# Editing a nanobody against Darcynin 1

The starting design was a nanobody (VHH) of 122 residues, modelled against a helical surface and a neighbouring strand of Darcynin 1, from Actinomycetes. All structures and outcomes described here are unverified predictions from computation, not measurements.

Target sequence, possibly one domain of the protein: MINEAAATETRFVVFVHLTALPSWLRLPHERRAAVRADELLTAFAAHPRIHTQWIDVESYSAASSDILIAHVTDLADWNLLFEKLRDTSFFSEPYFRVDQILVGIEDGYRAAETGAGAA

Starting nanobody sequence: QVQLQESGGGLVQAGGSLRLSCAASGTILSIYYTGWYRQAPGKERELVASILSSGSTNYADSVKGRFTISRDNAKNTVYLQMNSLKPEDTAVYYCAVIDLSRRYFSSDHIYWGQGTQVTVSS

The predicted pose of the binder on its target:
Amino acid sequence: MINEAAATETRFVVFVHLTALPSWLRLPHERRAAVRADELLTAFAAHPRIHTQWIDVESYSAASSDILIAHVTDLADWNLLFEKLRDTSFFSEPYFRVDQILVGIEDGYRAAETGAGAA
Amino acid sequence: QVQLQESGGGLVQAGGSLRLSCAASGTILSIYYTGWYRQAPGKERELVASILSSGSTNYADSVKGRFTISRDNAKNTVYLQMNSLKPEDTAVYYCAVIDLSRRYFSSDHIYWGQGTQVTVSS
């Protein structure tokens, strides 16, 4: 196999477990939409290499209301994005509490095999 | 499929004006957030101006009073009128459209245009 950058890059998946706070729940729908649009999107737009999903899990989790999932190839880039997120009203008012952050390596077993002897 | 076509960029002298357009197909802009973003070389992409489905607008501090965002629902087009341009406004300008009616929010569901170059000479 010819070594291609996409095939050899380490891929991280970050899971940020979140709980919506009463301050968020009291906001009118238009205010929630404005905060999402102007603050979250601006932060994400500054980091186009990070793909994110914000998932409502309240119906399926006793511990959290939402999960932010980020697909990351550069953890330093993720750190900058998350610093921006901390400065948004989502975390400074705050509207959400961070319950847990998990970082996984996609195909970490396969990457270890490749480094150990598949080359 | 949502497609965005940006136009109106170019070279202009400082103090001049340009009008950028973002025409959409495959969707109706009046029900979405539309934002103009820009990215100068070596800098991060930043919000310039946005317009909500309600018509409410927001502007970056650096462009307030000089730039105006507007929407023409009949033409399904969002505009950025840029007046009193400065060399520091030089950048590639991007239109972004997001469907905020969705229950979940994903960066994969942000629809970006290809960008249009704006160059402001001193």

Residues are numbered sequentially along each chain, without an antibody numbering scheme. On the helical surface, the binder's Tyr33 rested against target Ala37 and Leu41, while its Ile98 and Ile110 also covered Leu41. Binder Ser50 hydrogen-bonded to target Asp38, and framework Glu44 formed a salt bridge with target Lys84.

CDR3 ran along the strand. Its Phe105, Ser106, Ser107 and Asp108 made hydrogen bonds along the target's His51 to Trp54 stretch, and its Arg103 paired with target Asp56.

Each round was built on, and compared with, the best design so far, called the reference. Initially this was the starting design.

## Round 1: Tyr33 to Asp

Tyr33 to Asp was a large predicted loss for binding. This CDR1 tyrosine had covered target Ala37 and Leu41, and the variant could not be placed reliably. A short, charged side chain probably suited that nonpolar patch poorly, and may also have repelled target Asp38.

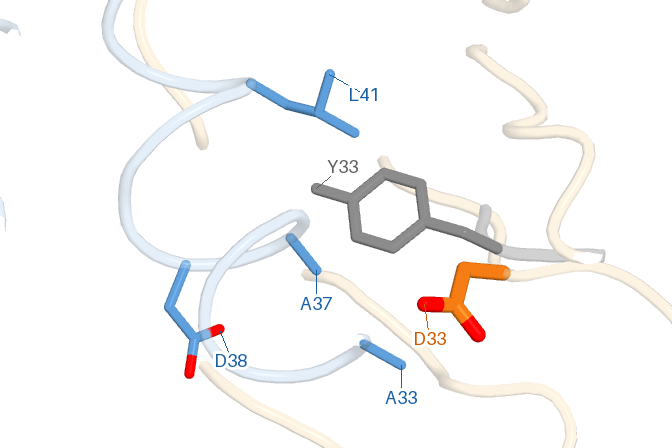
Tyr33 to Asp near target Ala33, Ala37, Asp38 and Leu41, with the old side chain gray, the new one orange and target residues blue. Only one of the repeated predictions is pictured each time, with dashes for its possible hydrogen bonds; the text counts only contacts that most of the models share.

## Round 2: Phe105 to Asn

Introduced into the reference, Phe105 to Asn lowered predicted binding. The CDR3 ring had nestled against target Leu40, Phe44 and Trp54, between helix and strand, while its backbone bonded to that of Trp54. No dependable pose emerged with asparagine, whose small polar amide was probably a poor substitute among hydrophobic neighbours.

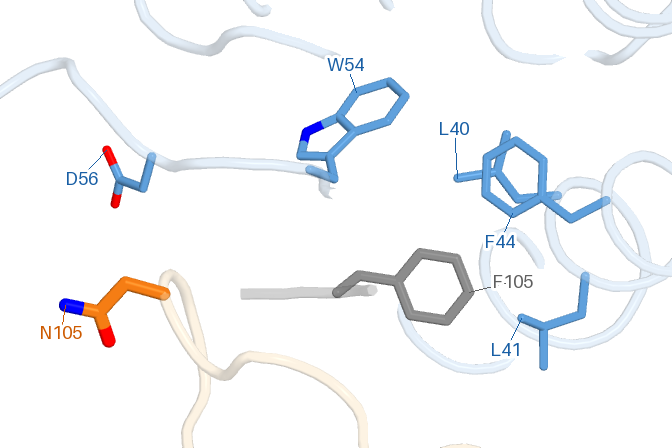
Phe105 to Asn, overlaid on the earlier pose, with target Leu40, Phe44 and Trp54.

## Round 3: Tyr33 to Val

Tyr33 to Val probably made a worse binder, and left its placement uncertain. Valine is nonpolar, like target Ala37 and Leu41, but much shorter than tyrosine. Hydrophobic character alone was apparently not enough here.

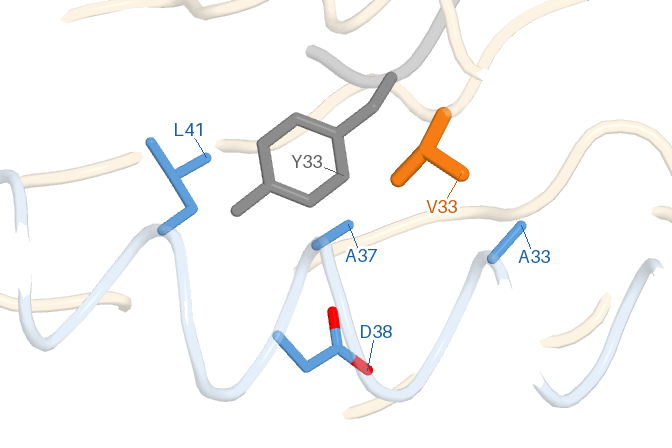
Tyr33 to Val beside target Ala37, Asp38 and Leu41.

## Round 4: Tyr33 to Phe, Ile98 to Met, Asp108 to Tyr

Against the target, the variant with Tyr33 to Phe, Ile98 to Met and Asp108 to Tyr was predicted to perform far worse than the reference. Binder Tyr33 and Ile98 had both touched target Leu41, and Asp108 had hydrogen-bonded to target His51. Disturbing helix and strand contacts together may have been costly, but without a trustworthy pose the edits could not be judged separately.

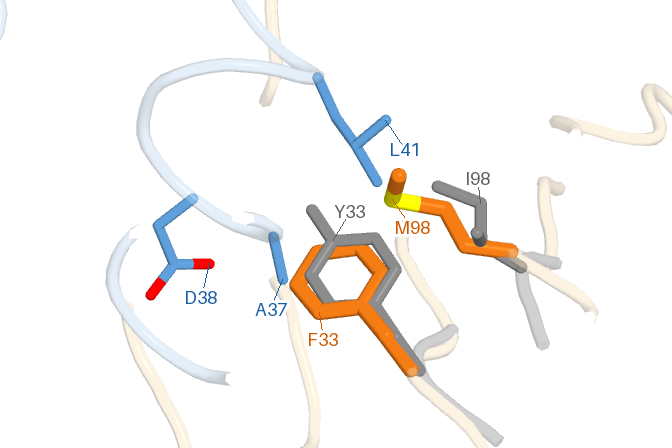
Tyr33 to Phe and Ile98 to Met, overlaid on the earlier pose, with target Ala37, Asp38 and Leu41.

## Round 5: Tyr33 to Pro, Leu100 to His, Tyr104 to Trp

Together, Tyr33 to Pro, Leu100 to His and Tyr104 to Trp were a large computed loss for binding, with no settled pose. Beyond Tyr33's helix contacts, CDR3 Leu100 had leaned on target Ala33, and Tyr104 had only grazed target Trp54 and Ile55. Proline restricts the backbone, histidine adds polarity and tryptophan adds bulk, so any of them could have contributed.

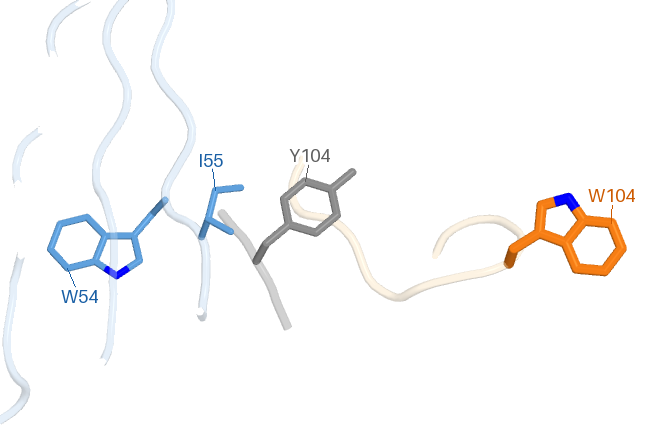
Tyr104 to Trp, overlaid on the earlier pose, with target Trp54 and Ile55.

## Round 6: Tyr33 to Phe, Ser107 to Arg, Ile110 to Leu

Adding Tyr33 to Phe, Ser107 to Arg and Ile110 to Leu to the reference sharply reduced predicted binding. Binder Ser107 had hydrogen-bonded to both the backbone and side chain of target Thr52, while Tyr33 and Ile110 had met target Leu41. A long arginine might have crowded the strand, although no reliable complex was available to show this.

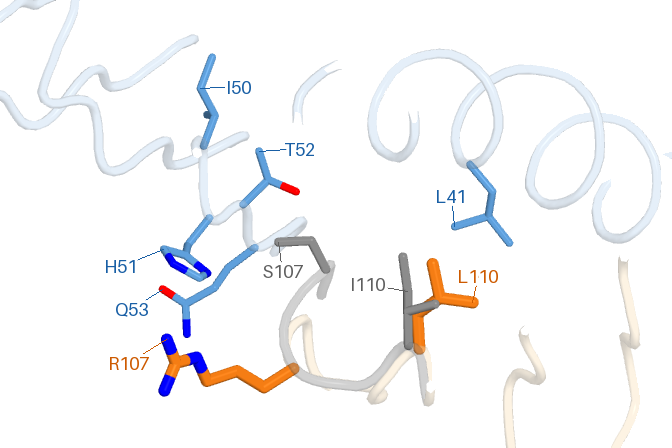
Ser107 to Arg and Ile110 to Leu, overlaid on the earlier pose, with target Leu41, His51 and Thr52.

## Round 7: Tyr33 to Ile, Leu100 to Met, Phe105 to Glu

Combining Tyr33 to Ile, Leu100 to Met and Phe105 to Glu probably made a much worse binder. All the replaced residues had made nonpolar contacts, and the variant's position was unresolved. Burying a charge near target Leu40, Phe44 and Trp54 would be expected to cost binding, but the other edits may have shared responsibility.

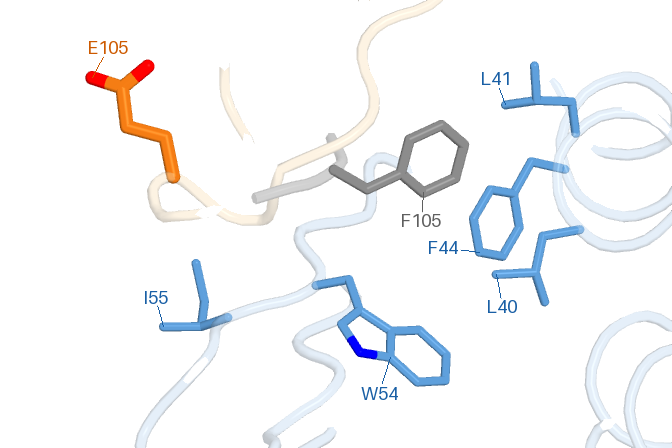
Phe105 to Glu, overlaid on the earlier pose, with target Leu40, Phe44 and Trp54.

## Round 8: Tyr33 to Met, Ser106 to Tyr, Ser107 to Tyr

The variant carrying Tyr33 to Met, Ser106 to Tyr and Ser107 to Tyr fell far below the reference in predicted binding. Both serines had hydrogen-bonded to the backbone of target Thr52, and Ser106 had also touched target Gln53. No convincing pose remained. Adjacent rings may have obstructed the close approach to the strand, though Tyr33's helix contact was altered too.

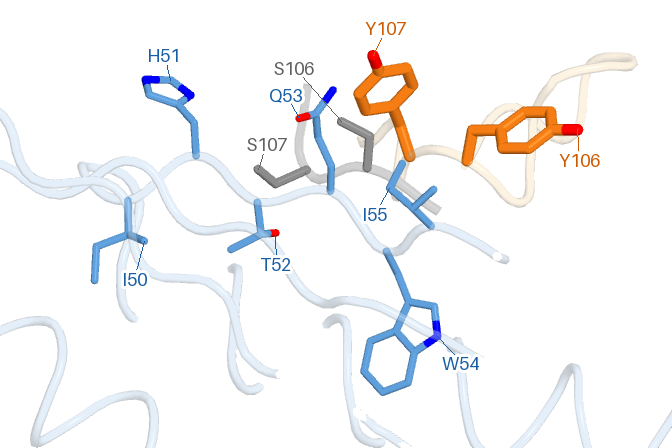
Ser106 to Tyr and Ser107 to Tyr, overlaid on the earlier pose, along target Ile50 to Ile55.

## Round 9: Asn58 to Tyr, Phe105 to Leu, Ser107 to Leu

Asn58 to Tyr, Phe105 to Leu and Ser107 to Leu were jointly a predicted loss for binding. Asn58, in CDR2, had just brushed target Asp38. Leucine kept binder position 105 hydrophobic, but at 107 it removed a side chain able to hydrogen-bond to target Thr52. The pose was uncertain, and the result said little about any one edit.

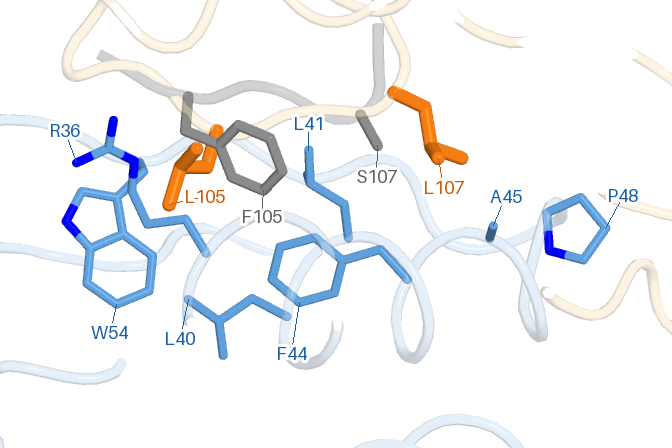
Phe105 to Leu and Ser107 to Leu, with target Arg36, Leu40, Phe44 and Trp54.

## Round 10: Tyr33 to Phe

Introduced alone into the reference, Tyr33 to Phe weakened predicted binding and left no reliable pose. Phenylalanine retained the ring that had covered target Ala37 and Leu41, and lacked only the hydroxyl. That group therefore seemed to matter, perhaps through nearby target Asp38, although the starting contacts showed no such bond.

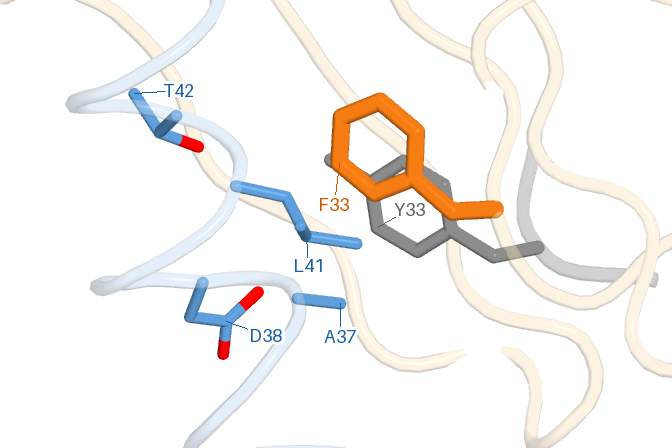
Tyr33 to Phe beside target Ala37, Asp38, Leu41 and Thr42.

## Round 11: Phe105 to Tyr

Phe105 to Tyr was probably a neutral change for binding. The backbone bond to target Trp54 survived, while the ring's contacts shifted from target Leu40, Phe44 and Trp54 to Arg36. The new contact may have offset the lost ones. The reference kept Phe105.

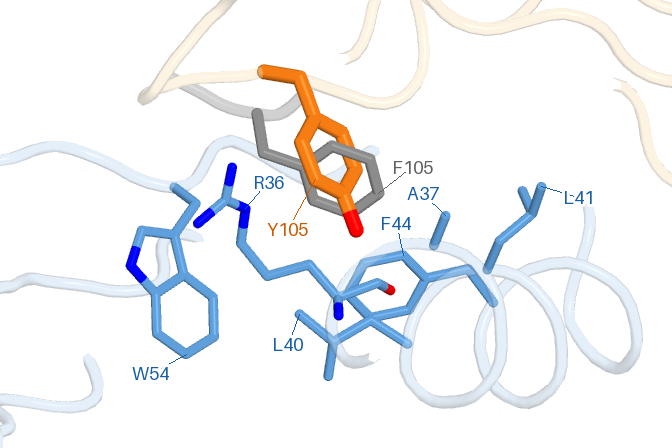
Phe105 to Tyr among target Arg36, Leu40, Phe44 and Trp54.

## Round 12: Ser106 to Arg

Against the target, the Ser106 to Arg variant was predicted to perform on par with the reference. Serine had bonded to the backbone of target Thr52 and lain against Gln53, whereas arginine only skimmed both. Those serine contacts were apparently dispensable, but arginine offered no advantage and was not kept.

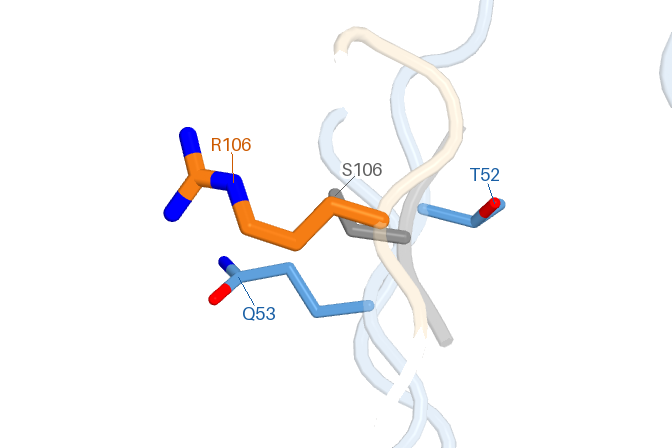
Ser106 to Arg beside target Thr52 and Gln53.

## Round 13: Phe105 to Leu

Phe105 to Leu was a predicted gain for binding. Leucine sat against target Arg36 and Leu40, giving up the ring's contacts with Phe44 and Trp54. Since asparagine had fared worse and tyrosine about the same, the site seemed to prefer a nonpolar side chain more compact than a ring.

This variant became the reference. The same edit had been part of the loss in round 9, showing how companions can hide a useful change.

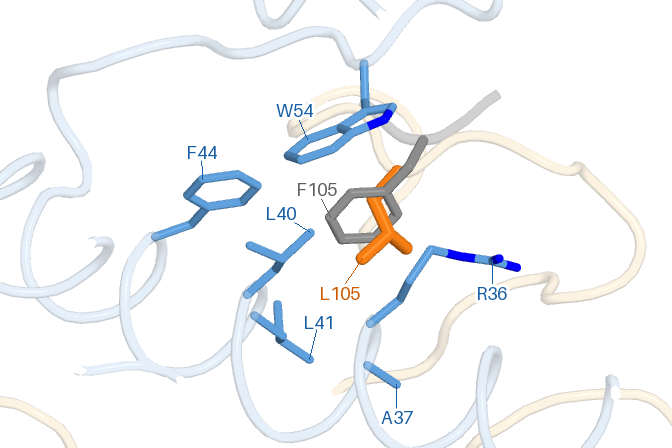
Phe105 to Leu among target Arg36, Leu40, Phe44 and Trp54.

## Round 14: Ile31 to Lys, Tyr104 to Glu, Ser107 to Asn

Introduced into the reference, Ile31 to Lys, Tyr104 to Glu and Ser107 to Asn produced a large gain in predicted binding. Binder position 31, in CDR1, had no persistent target contact before or after. At 104, tyrosine had lain against target Trp54 and Asp56, whereas glutamate touched Ile55. Asn107 lost serine's backbone-to-backbone bond with target Thr52 but bonded to the backbones of both Ile50 and Thr52. An amide reaches farther than a hydroxyl and suits exposed backbone groups.

Other contacts shifted too. Framework Tyr37 left target Leu41 and hydrogen-bonded to Thr42, which binder Leu47 now also touched. Binder Asp108 regained its bond to target His51, while binder Arg45 lost contact with target Ala45.

The gain may have reflected this wider resettling, and no single edit could be credited. All three were carried into the new reference.

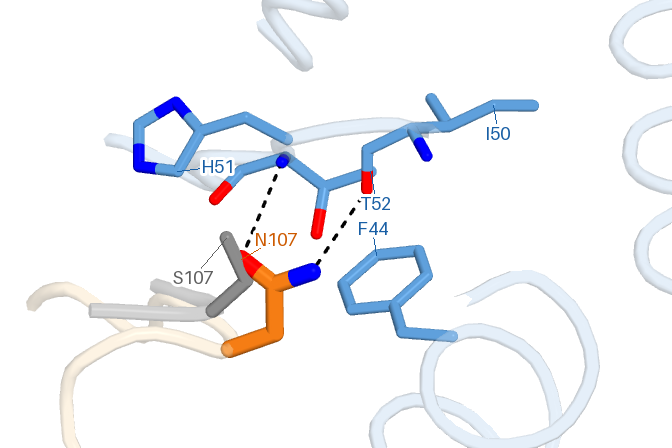
Ser107 to Asn with target Phe44, Ile50, His51 and Thr52.

## Round 15: Tyr32 to Glu

Tyr32 to Glu probably made a worse binder. Neither side chain at this CDR1 position held a lasting target contact, and the only change elsewhere was added packing between binder Asp108 and target His51. The contacts did not explain the loss, and Tyr32 stayed.

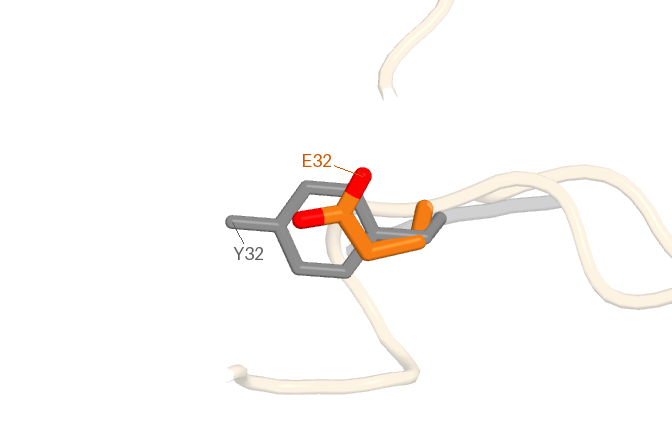
Tyr32 to Glu, with no target residue close enough to be drawn.

## Round 16: Leu105 to Phe

The Leu105 to Phe variant performed worse than the reference in predicted binding. In this reference, leucine touched target Arg36 and Leu41. The restored ring touched Arg36 and Leu40, keeping the backbone bond to Trp54.

Binder Asn107 and Asp108 gained packing on target Phe44 and His51, respectively. However, binder Tyr37 lost its bond to target Thr42, Leu47 lost contact with that threonine, and Arg102 lost its backbone bond to target Arg36. The larger ring may have nudged the binder away from these helix contacts. Leu105 was retained.

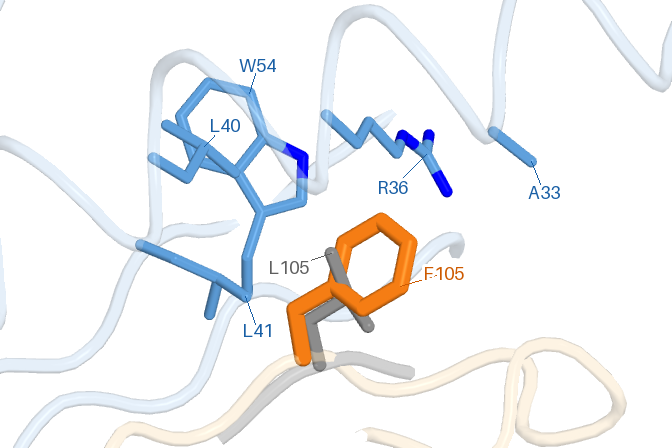
Leu105 to Phe among target Arg36, Leu40, Leu41 and Trp54.

## Round 17: Asp108 to Trp

Asp108 to Trp was a computed loss for binding. Tryptophan rested against target His51, replacing the aspartate's hydrogen bond. Binder Asn107 gained contact with target Phe44 and a backbone bond to Thr52, but binder Arg103 lost its backbone bond to target Arg36. The new contacts apparently did not repay the lost ones, and Asp108 was kept.

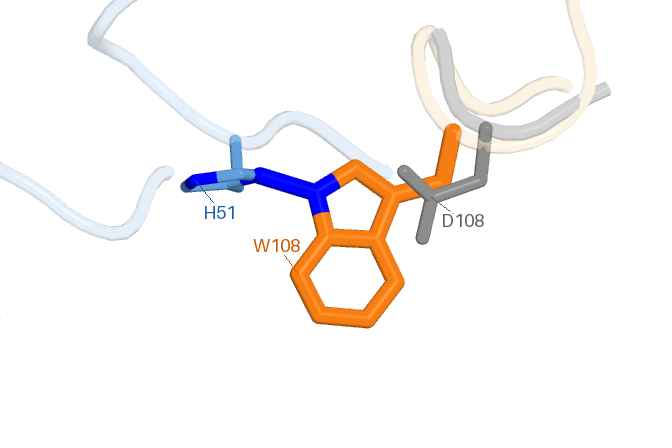
Asp108 to Trp beside target His51.

## The final design

The best design came from round 14 and carried Ile31 to Lys, Tyr104 to Glu, Phe105 to Leu and Ser107 to Asn. It was predicted to bind far better than the start, with moderate confidence in the modelled interface.

Final nanobody sequence: QVQLQESGGGLVQAGGSLRLSCAASGTILSKYYTGWYRQAPGKERELVASILSSGSTNYADSVKGRFTISRDNAKNTVYLQMNSLKPEDTAVYYCAVIDLSRRELSNDHIYWGQGTQVTVSS

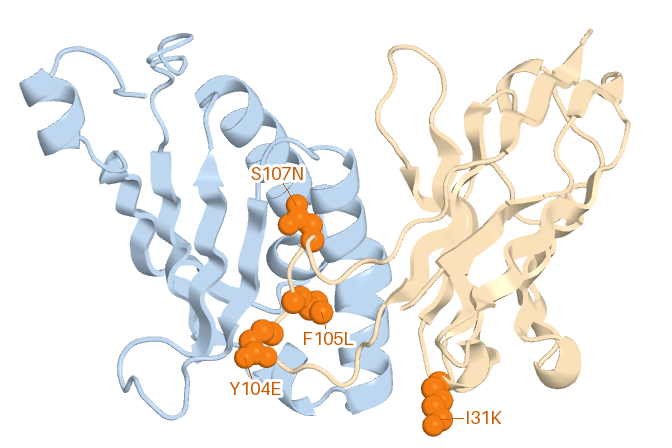
The whole final complex, with the target pale blue, the binder pale orange and side chains that differ from the start as orange spheres.

## What this target wants from a binder

On the helical surface, the predictions favored tyrosine at binder position 33, which in the final model covered target Ala37 and hydrogen-bonded to Asp38. Asp, Val and even Phe each did worse. Around it, nonpolar Ile98 and Leu100 covered target Leu41, Ala33 and Ala37, while polar Ser50 and Asn58 bonded to Asp38 and Tyr37 to Thr42. None of these supporting positions was tested alone.

Between helix and strand, the predictions favored a compact hydrophobe at binder position 105. Leucine surpassed phenylalanine in two backgrounds, and asparagine did worse.

Along the strand, the favored design used small polar side chains, with Asn107 meeting the target's backbone and Asp108 bonding to His51. Position 106 tolerated arginine. The salt bridges from binder Arg103 to target Asp56 and from Glu44 to Lys84 were present in both the starting and final models. Lys31, Glu104 and Asn107 were supported only as a set.

The predictions argued against replacing Tyr33, putting a small polar residue at 105, tryptophan at 108 or glutamate at 32. Bulky residues at 107 also looked unpromising, although they were only tried alongside other edits.